# Mutating a nanobody against a molybdopterin synthase subunit

The target is the molybdopterin synthase sulfur carrier subunit from Burkholderiales.

Target sequence: MSGATIKVLYFARVAELVGKRTEDWPLAETVTGAQLLAALAARYPQLEPAERLKLAVNQTHVKVGASVRPGDEVAVFEPVTGG

Starting nanobody, numbered sequentially along its chain: QVQLVESGGALVQPGGSLRLSCAASGFTSNNIIMRWYRQAPGKEREWVAAIILGSGYTTYEDSVKGRFTISRDDARNTVYLQMNSLKPEDTAVYYCAAIEVRLSDDGFVMSGRYHWGQGTQVTVSS

Predicted structure:
């Protein structure tokens, strides 16, 4: 089996900028949402136009200090207006 | 004020090695993504490698993977690009760049503060 991963789901403009809708992302140990978003930003310079990124872990909106564990499903998106 | 200063560019023969340095100063944030880009004559600037200063996470463009290594010296606020097995197609002006990022309560912010160095010329030719 390849190493542990998470499933990353990209929505709306984030998907357009990255060029894919989902991805298995290598993750061998728990990180914070902030660490994950930083790694994605480092990997995809194309994300620069998306000035702000947020995440949901296993269908729950979380703050960037929340844990992301191997096996999680993580949605990445821009903030909703009004919200 | 933020300054990025590249050094180490030179003329080398194919198969040679170079180490580029990017000395950074003036940042007001602890959350910084440092990148190397390159631009060959007549081509668009392309990303080469990135490092996250806090975590040390690194990632590379496919054509340099295994040949180039990005690293850092936190004490000197300096990022390096070790380039081995150089090829003529690696000829370019190499730029370091930094983006300051900010965490808010419910998001990760990349806006506004992209900083560039002046570039250093790398030429791979016999």
């Amino acid at each position: 089996m390849s190493g542990a991963t998470i499933k990353v789901l990209y929505f709306a403009r984030v998907a357009e900028l990255v060029g894919k809708r989902t991805e298995d992302w290598p993750l061998a140990e728990t990180v914070t949402g902030a660490q994950l978003l930083a790694a994605l930003a480092a990997r995809y310079p194309q994300l620069e136009p998306a000035e702000r990124l947020k995440l949901a872990v296993n269908q729950t909106h979380v703050k960037v200090g929340a844990s992301v564990r191997p096996g999680d499903e993580v949605a990445v998106f821009e903030p909703v207006t009004g919200g | 004020q933020v300054q990025l200063v590249e050094s180490g560019g030179a003329l080398v023969q194919p198969g040679g090695s170079l180490r580029l340095s990017c000395a950074a100063s003036g940042f007001t944030s602890n959350n910084i993504i440092m990148r190397w880009y390159r631009q060959a004559p007549g081509k668009e600037r392309e990303w080469v490698a990135a490092i996250i200063l806090g975590s040390g996470y690194t990632t590379y463009e496919d054509s340099v993977k295994g040949r180039f290594t990005i690293s850092r010296d936190d004490a000197r606020n300096t990022v390096y690009l070790q380039m081995n097995s150089l090829k003529p197609e690696d000829t370019a002006v190499y730029y370091c760049a930094a983006i300051e990022v900010r965490l808010s309560d419910d998001g990760f912010v990349m806006s506004g503060r992209y900083h560039w160095g002046q570039g250093t010329q790398v030429t791979v030719s016999s």

All structures are computed, and whether a mutation helps or harms binding is a prediction that no experiment has checked.

## Step 1: I52→V

In the binder's CDR2 loop, I52 rests against A38 and A42 on a target helix. Trimming it to valine removes one carbon, and predicted affinity rises.

V52 keeps only the A38 contact. Elsewhere, binder Y57 reaches target W25, and binder F108 trades target A41 for A34 and L53, while a salt bridge and a hydrogen bond to target E48 disappear. The shorter side chain may let the binder settle differently against the helix. This variant becomes the incumbent, the design on which further mutations are made.

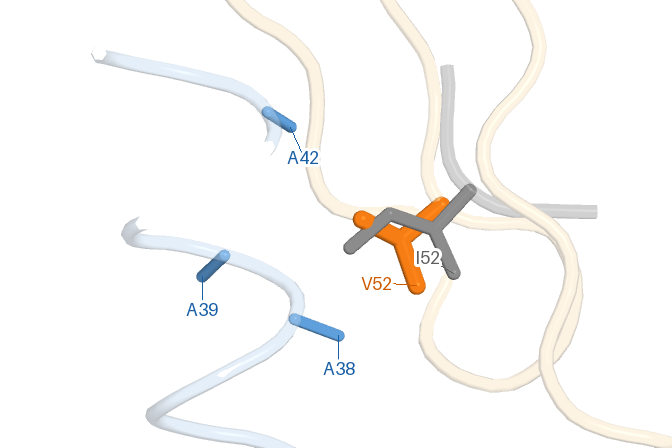
I52→V beside target A38, A39 and A42, with the old side chain gray, the new one orange and target residues blue. In every panel, a dashed line is a polar contact in that particular model; a bond that most other predictions lack is treated as absent in the text.

## Step 2: R35→V + S55→N + G107→I + Y114→M

Binder R35, in CDR1, hydrogen-bonds to the backbone of target A41 and lies against P45, while S55 in CDR2 has no regular partner. In CDR3, G107 grazes target L53, K54 and V64, and Y114 leans on target E48. The variant scores far below the incumbent.

The model cannot place it reliably on the target. Valine cannot supply arginine's side-chain hydrogen bond, which is one possible cause among several.

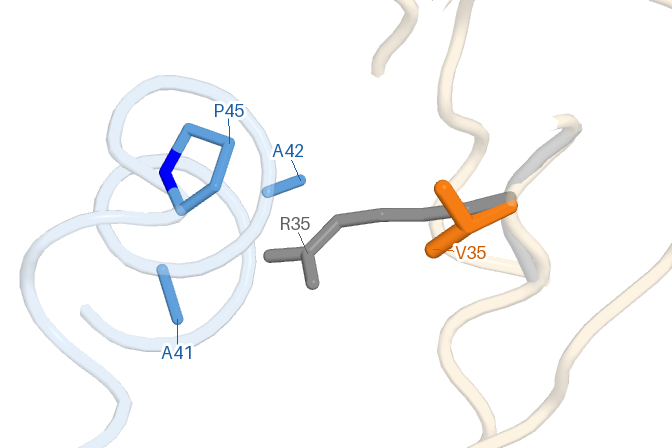
R35→V, overlaid on the incumbent's pose, near target A41, A42 and P45.

## Step 3: I33→F + Y57→V + F108→E + S111→K

Binder I33, in CDR1, touches target A42, and Y57 covers target W25, A39 and A42. In CDR3, F108 nestles among target A34, L37, A38 and L53 and pairs its backbone with that of L53, while S111 brushes target E51. With all four replaced, predicted affinity falls steeply.

No dependable complex emerges. A carboxylate in the nonpolar site of F108 is a plausible culprit, although this step cannot separate it from the other mutations.

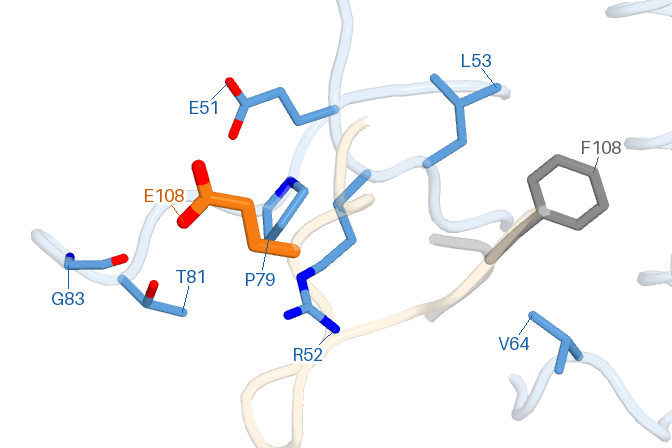
F108→E, superimposed on the incumbent's pose, with target residues including E51, R52, L53 and V64.

## Step 4: R35→L + V52→W + Y57→H + V109→Y

Binder R35, V52 and Y57 all meet the target helix, at A41, A38 and A39/A42 respectively, and V109 in CDR3 lies along target R52. By the model, the variant is much less likely to bind.

Its position on the target is uncertain. Since valine outperforms isoleucine at binder position 52, tryptophan may be too bulky there, and leucine also forfeits the hydrogen bond of R35.

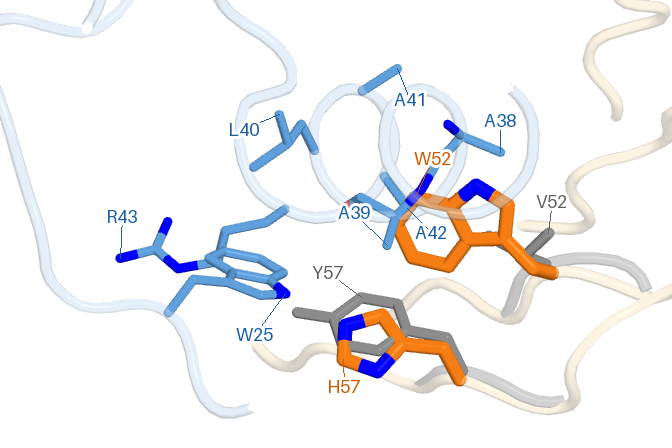
Y57→H + V52→W, laid over the incumbent's pose, with target W25 and A38 through R43.

## Step 5: V52→I + V109→I

Each binder valine grows by one carbon: V52, which touches target A38, and V109, which touches target R52. The pair scores below the incumbent.

I52 regains target A42 and I109 stays on target R52, but binder F108 loses its packing against target A34 and L53. This undoes part of the rearrangement in step 1, suggesting that bulk at position 52 affects how F108 seats. The incumbent keeps both valines.

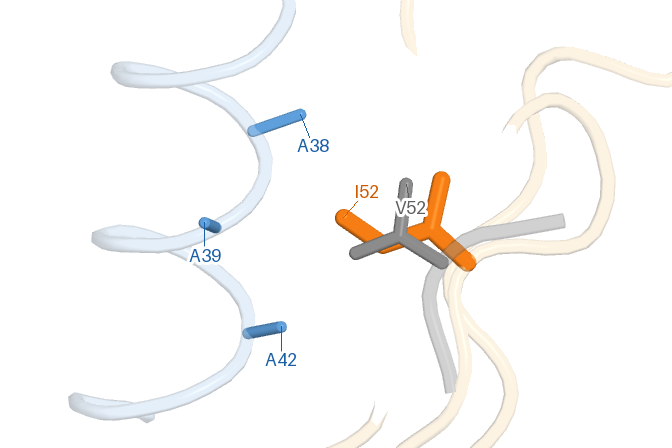
V52→I next to target A38, A39 and A42.

## Step 6: Y57→R + S104→G + V109→A + M110→G

Binder Y57 spans target W25 and the helix, S104 skims target R52 and V64, and V109 rests on R52. Binder M110 contacts target L47, A50 and L53 and forms a backbone hydrogen bond with E51. Predicted affinity drops sharply.

The model settles on no clear arrangement. Shrinking three CDR3 residues removes packing surface and probably loosens the loop, and R57 may be repelled by target R43.

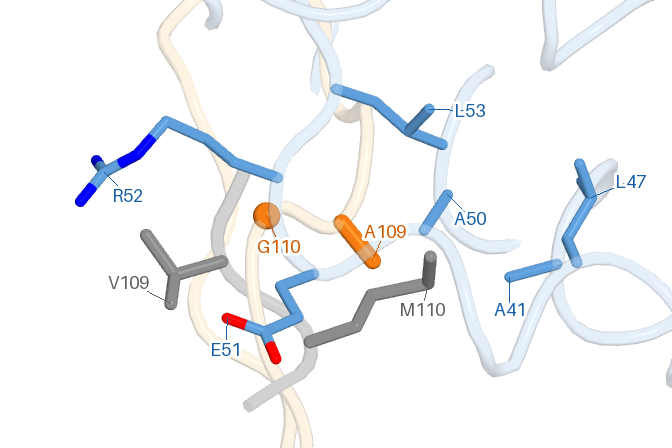
M110→G + V109→A, overlaid on the incumbent's pose, with target A41, L47 and A50 through L53.

## Step 7: F108→E

Binder F108 now changes alone, giving up the ring that sits among target A34, L37, A38 and L53. The result scores far below the incumbent.

E108 makes no lasting contact, and the backbone bond to target L53 is gone. Its neighbors let go too: V109 leaves target R52, and M110 loses target L53 and its backbone bond to E51. Binder R35 and Y114 recover their polar links to target E48 without making up the loss. Burying a charge among nonpolar groups is costly, so glutamate probably pulls this stretch of CDR3 off the target strand.

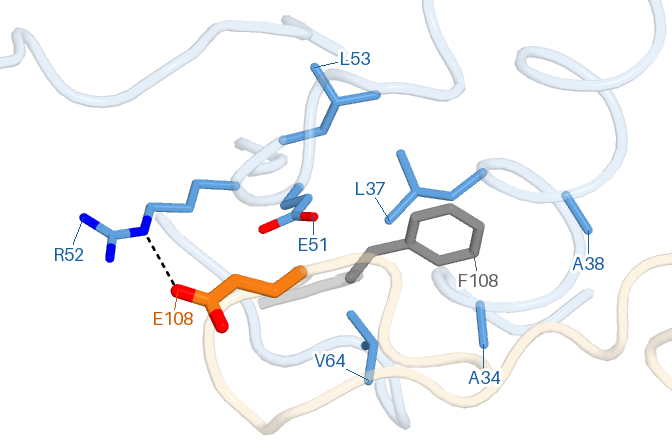
F108→E with target A34, L37, A38, E51, R52, L53 and V64.

## Step 8: A50→T + S104→T

Binder A50, in CDR2, sits against target A42, and S104 lightly touches target R52 and V64. With threonine at both positions, the model finds binding much less likely.

T50 still contacts A42, and both it and binder R35 gain hydrogen bonds to that residue's backbone. T104 only grazes target V64, and F108 loses target A34. These contacts do not explain so large a fall, though they show that extra hydrogen bonds need not improve a design.

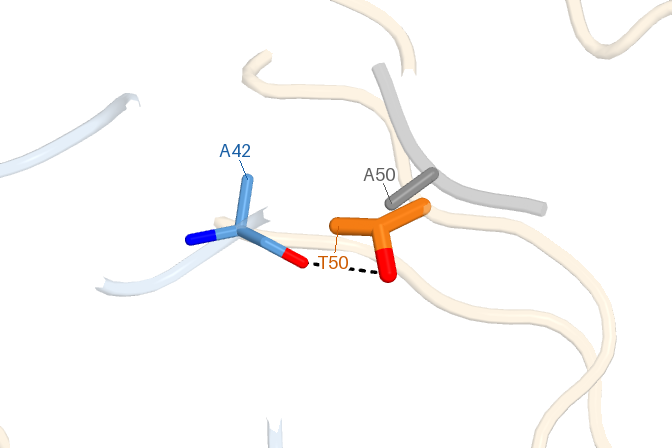
A50→T against target A42.

## Step 9: R35→K + Y57→D

Binder R35 bonds to the backbone of target A41 and touches P45, while the Y57 ring covers target W25, A39 and A42. Substituting lysine and aspartate brings a large fall in predicted affinity.

There is no trustworthy pose to inspect. Lysine keeps the charge but lacks arginine's reach and hydrogen-bonding geometry, and aspartate is poorly suited to a nonpolar patch. Either could be responsible.

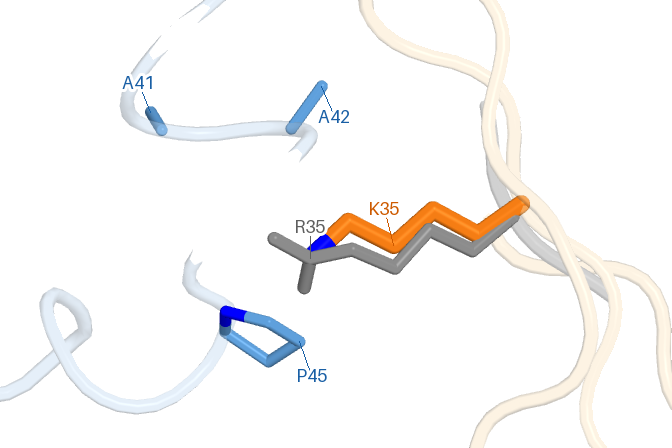
R35→K, placed on the incumbent's pose, beside target A41, A42 and P45.

## Step 10: I33→A + F108→I

Two hydrophobic binder residues shrink: I33, on target A42, and F108, between the target helix and L53. This variant scores far below the incumbent.

Its placement is unreliable. Branched isoleucine may fill the site less well than a flat ring, and alanine may fall short of the helix.

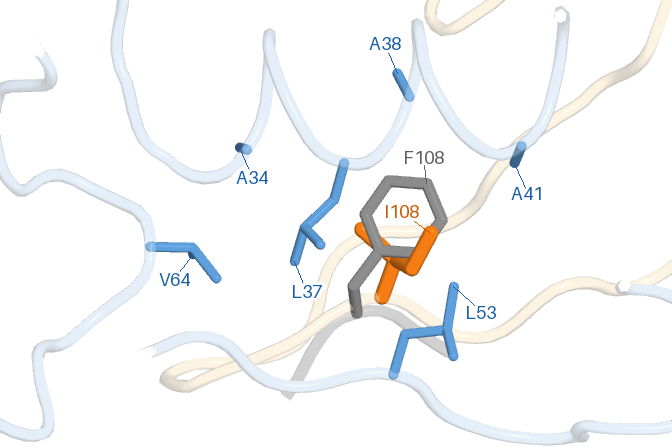
F108→I among target A34, L37, A38, A41, L53 and V64.

## Step 11: I33→W

Binder I33, which touches target A42, takes the largest side chain available. Predicted affinity falls a long way.

The model no longer finds a convincing complex, and here a single mutation is responsible. The alanine-rich face of the helix probably lies too close to the binder to leave room for an indole ring.

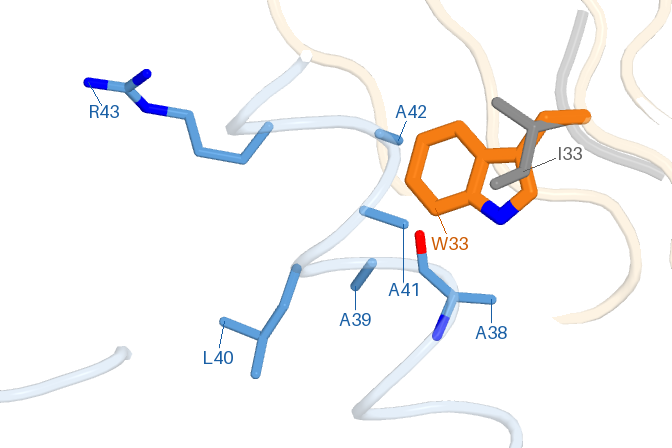
I33→W, superimposed on the incumbent's pose, along target A38 through R43.

## Step 12: S55→G + Y57→E + V109→A + Y114→F

Binder S55 has no consistent contact, whereas Y57 lies over target W25, A39 and A42, V109 on target R52, and Y114 on target E48. The combination is far less likely to bind, by the model.

The new contacts cannot be read with confidence. As in steps 6 and 9, a charged residue replaces Y57, so lost aromatic packing is a reasonable suspect, though other mutations accompany it each time.

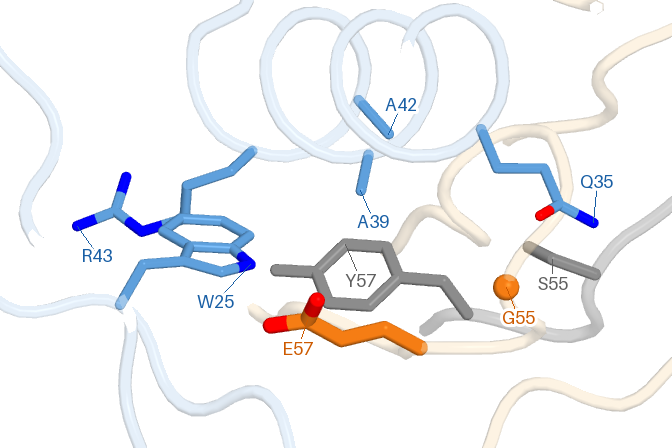
Y57→E + S55→G, laid over the incumbent's pose, with target W25, Q35, A39, A42 and R43.

## Step 13: D105→P + F108→I + M110→P + Y114→D

All four mutations lie in CDR3. D105 brushes target K63, Y114 touches target E48, and F108 and M110 combine hydrophobic packing with backbone bonds to target L53 and E51. Predicted affinity falls heavily.

No well-defined complex results. Proline has no amide hydrogen and restricts the backbone, so at position 110 it could disrupt pairing with the target, on top of the loss of the F108 ring.

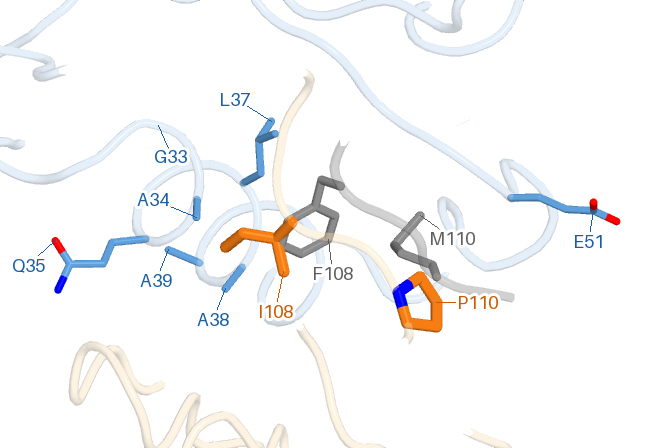
F108→I + M110→P, overlaid on the incumbent's pose, with target residues including A34, L37, A38 and E51.

## Step 14: N30→S + L103→E + G107→E + V109→I

Binder N30, in CDR1, has no stable partner. In CDR3, L103 contacts target A34 and V64, G107 grazes target L53, K54 and V64, and V109 rests on target R52. The variant scores above the incumbent.

E107 forms a salt bridge with target R52 and lies against K54 and P79. Nearby, binder D106 gains packing and a salt bridge with target K54, and binder D105 gains a backbone bond to target V64. E103 and I109 keep their predecessors' partners, S30 stays free, and M110 loses target L53. An acidic loop meeting a basic strand is the likeliest explanation, and all four mutations pass into the new incumbent.

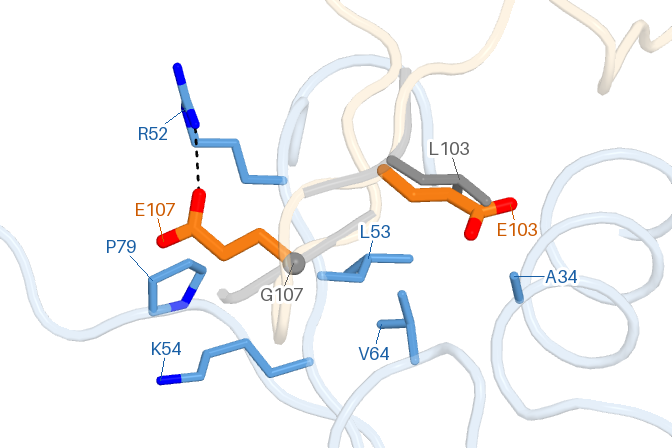
G107→E + L103→E with target A34, R52, L53, K54, V64 and P79.

## Step 15: F108→M

In this incumbent, binder F108 touches target L37, A38 and L53. With methionine, which is nonpolar but slimmer and more flexible, predicted affinity falls.

M108 retains L37, A38 and the backbone bond to L53, but no longer packs against L53. Hydrophobicity seems enough to hold the loop in place, while the ring fills the site more completely. F108 stays.

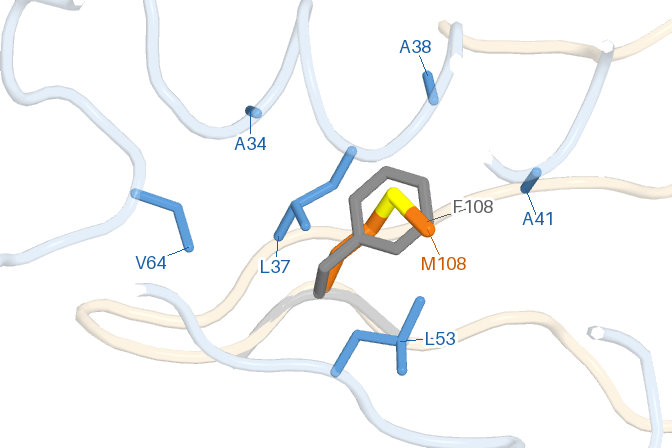
F108→M amid target A34, L37, A38, A41, L53 and V64.

## Step 16: E107→G

Binder E107, which pairs with target R52 and touches K54 and P79, reverts to glycine. The model rates this variant much less likely to bind.

G107 only skims the target. Binder D105 also loses its backbone bond to target V64, and D106 its packing on target K54. This reversion isolates E107 as an important part of step 14, probably both for its own salt bridge and for positioning its neighbors.

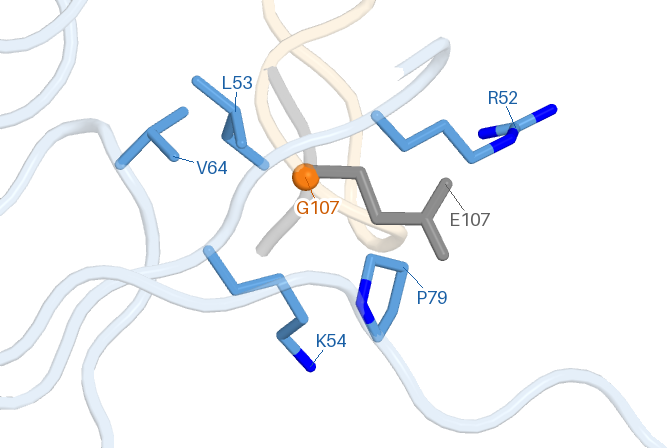
E107→G beside target R52, L53, K54, V64 and P79.

## Step 17: N31→S + Y57→F + E103→R + I109→L

Binder N31, in CDR1, brushes target A34 and A38, and Y57 touches target W25, A39, A42 and R43. E103 lies on target A34 and V64, and I109 on target R52. Together the mutations score below the incumbent.

S31 has no lasting contact and F57 loses R43, while R103 and L109 keep the same partners. Binder M110 gains target L47 and E48, but D106 and S111 lose their packing on target K54 and E51 respectively. The missing tyrosine hydroxyl or the less acidic CDR3 may matter, but the contacts single out neither.

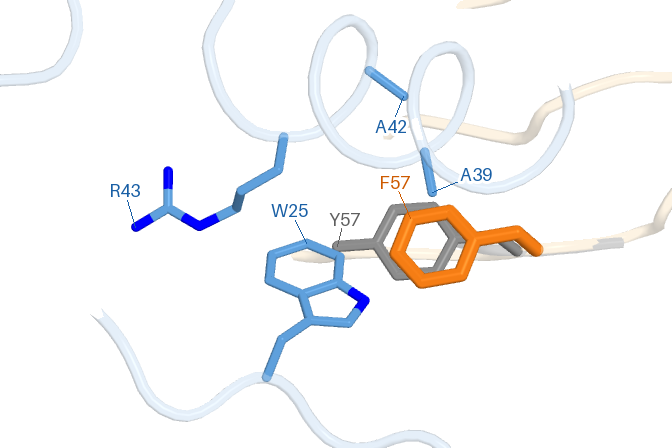
Y57→F with target W25, A39, A42 and R43.

## Step 18: F108→G

Glycine removes the whole side chain of binder F108 from between target L37, A38 and L53. Predicted affinity plunges.

G108 makes only glancing contact with target L53 and V64, and the backbone bond to L53 disappears. Binder I109 leaves target R52, which E107 now lies against. Glycine is capable of that backbone bond, so its loss suggests that a buried side chain holds the backbone in register.

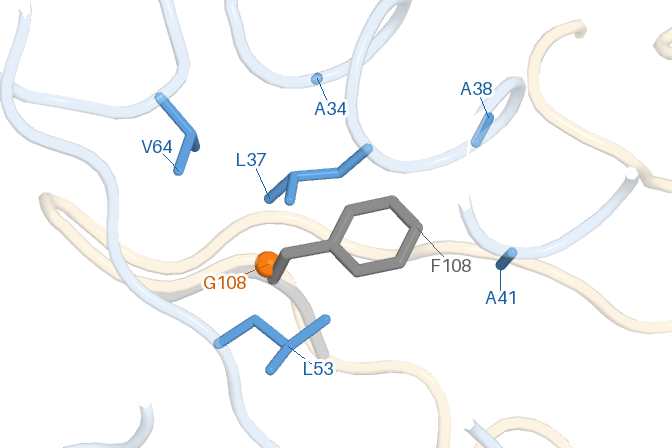
F108→G with target A34, L37, A38, A41, L53 and V64.

## Step 19: I32→Y + R113→P

Neither binder I32 in CDR1 nor R113 in CDR3 regularly touches the target. With tyrosine and proline in their places, the design is more likely to bind, by the model.

The new residues also stay off the target, but binder M110 gains target A41 and L47, and binder R102 no longer sits near the like charge of target R52. That repulsion also vanishes in steps 15 to 18, so its relief is not a sufficient explanation. An indirect effect on loop shape is possible, perhaps through proline stiffening CDR3. Both mutations are kept.

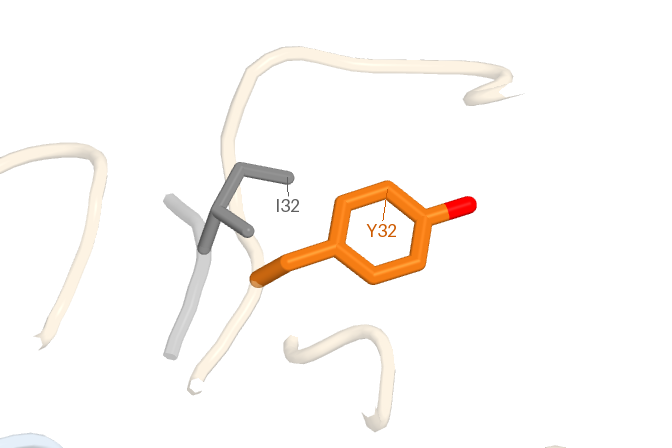
I32→Y, with no target residue near enough to be drawn.

## The resulting design

The step 19 variant is the best overall, with a predicted affinity far above that of the starting nanobody. It carries N30→S + I32→Y + I52→V + L103→E + G107→E + V109→I + R113→P.

Final sequence: QVQLVESGGALVQPGGSLRLSCAASGFTSSNYIMRWYRQAPGKEREWVAAIVLGSGYTTYEDSVKGRFTISRDDARNTVYLQMNSLKPEDTAVYYCAAIEVRESDDEFIMSGPYHWGQGTQVTVSS

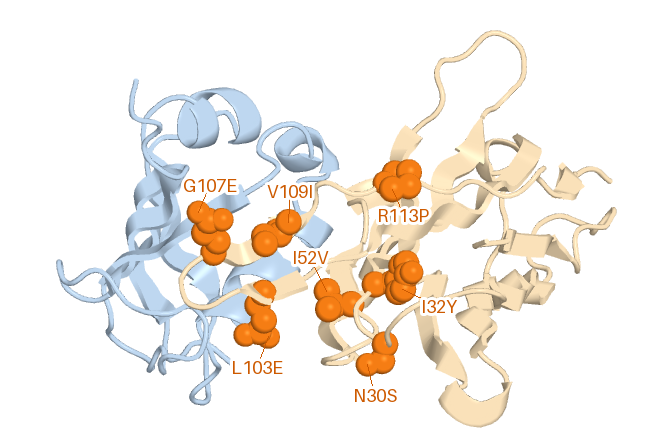
The whole final complex, with the target pale blue, the binder pale orange and side chains that differ from the start as orange spheres.

## What this target wants from a binder

The predictions favor a CDR3 that pairs its backbone with target E51 and L53 and sets hydrophobic side chains between strand and helix. Binder F108 is the clearest anchor: methionine does less well, and glycine or glutamate far less well. M110 extends this packing, although it is never varied alone.

Beside that anchor, the model favors acidic residues. Binder E107, paired with target R52, has the most direct support, while D106 and D105 meet target K54 and K63 in the final complex.

Against the alanine-rich target helix, the favored binder residues are nonpolar and modest in size: I33, A50 and V52. They are flanked by R35, which bonds to the target backbone, and Y57, which reaches target W25. Every variant replacing either of these scores lower, though always with other mutations present.

The predictions argue against adding bulk opposite the helix, putting a charge or a cavity at position 108, and removing the glutamate at 107. With less certainty, they also disfavor glycine or proline at position 110, where CDR3 pairs with the target.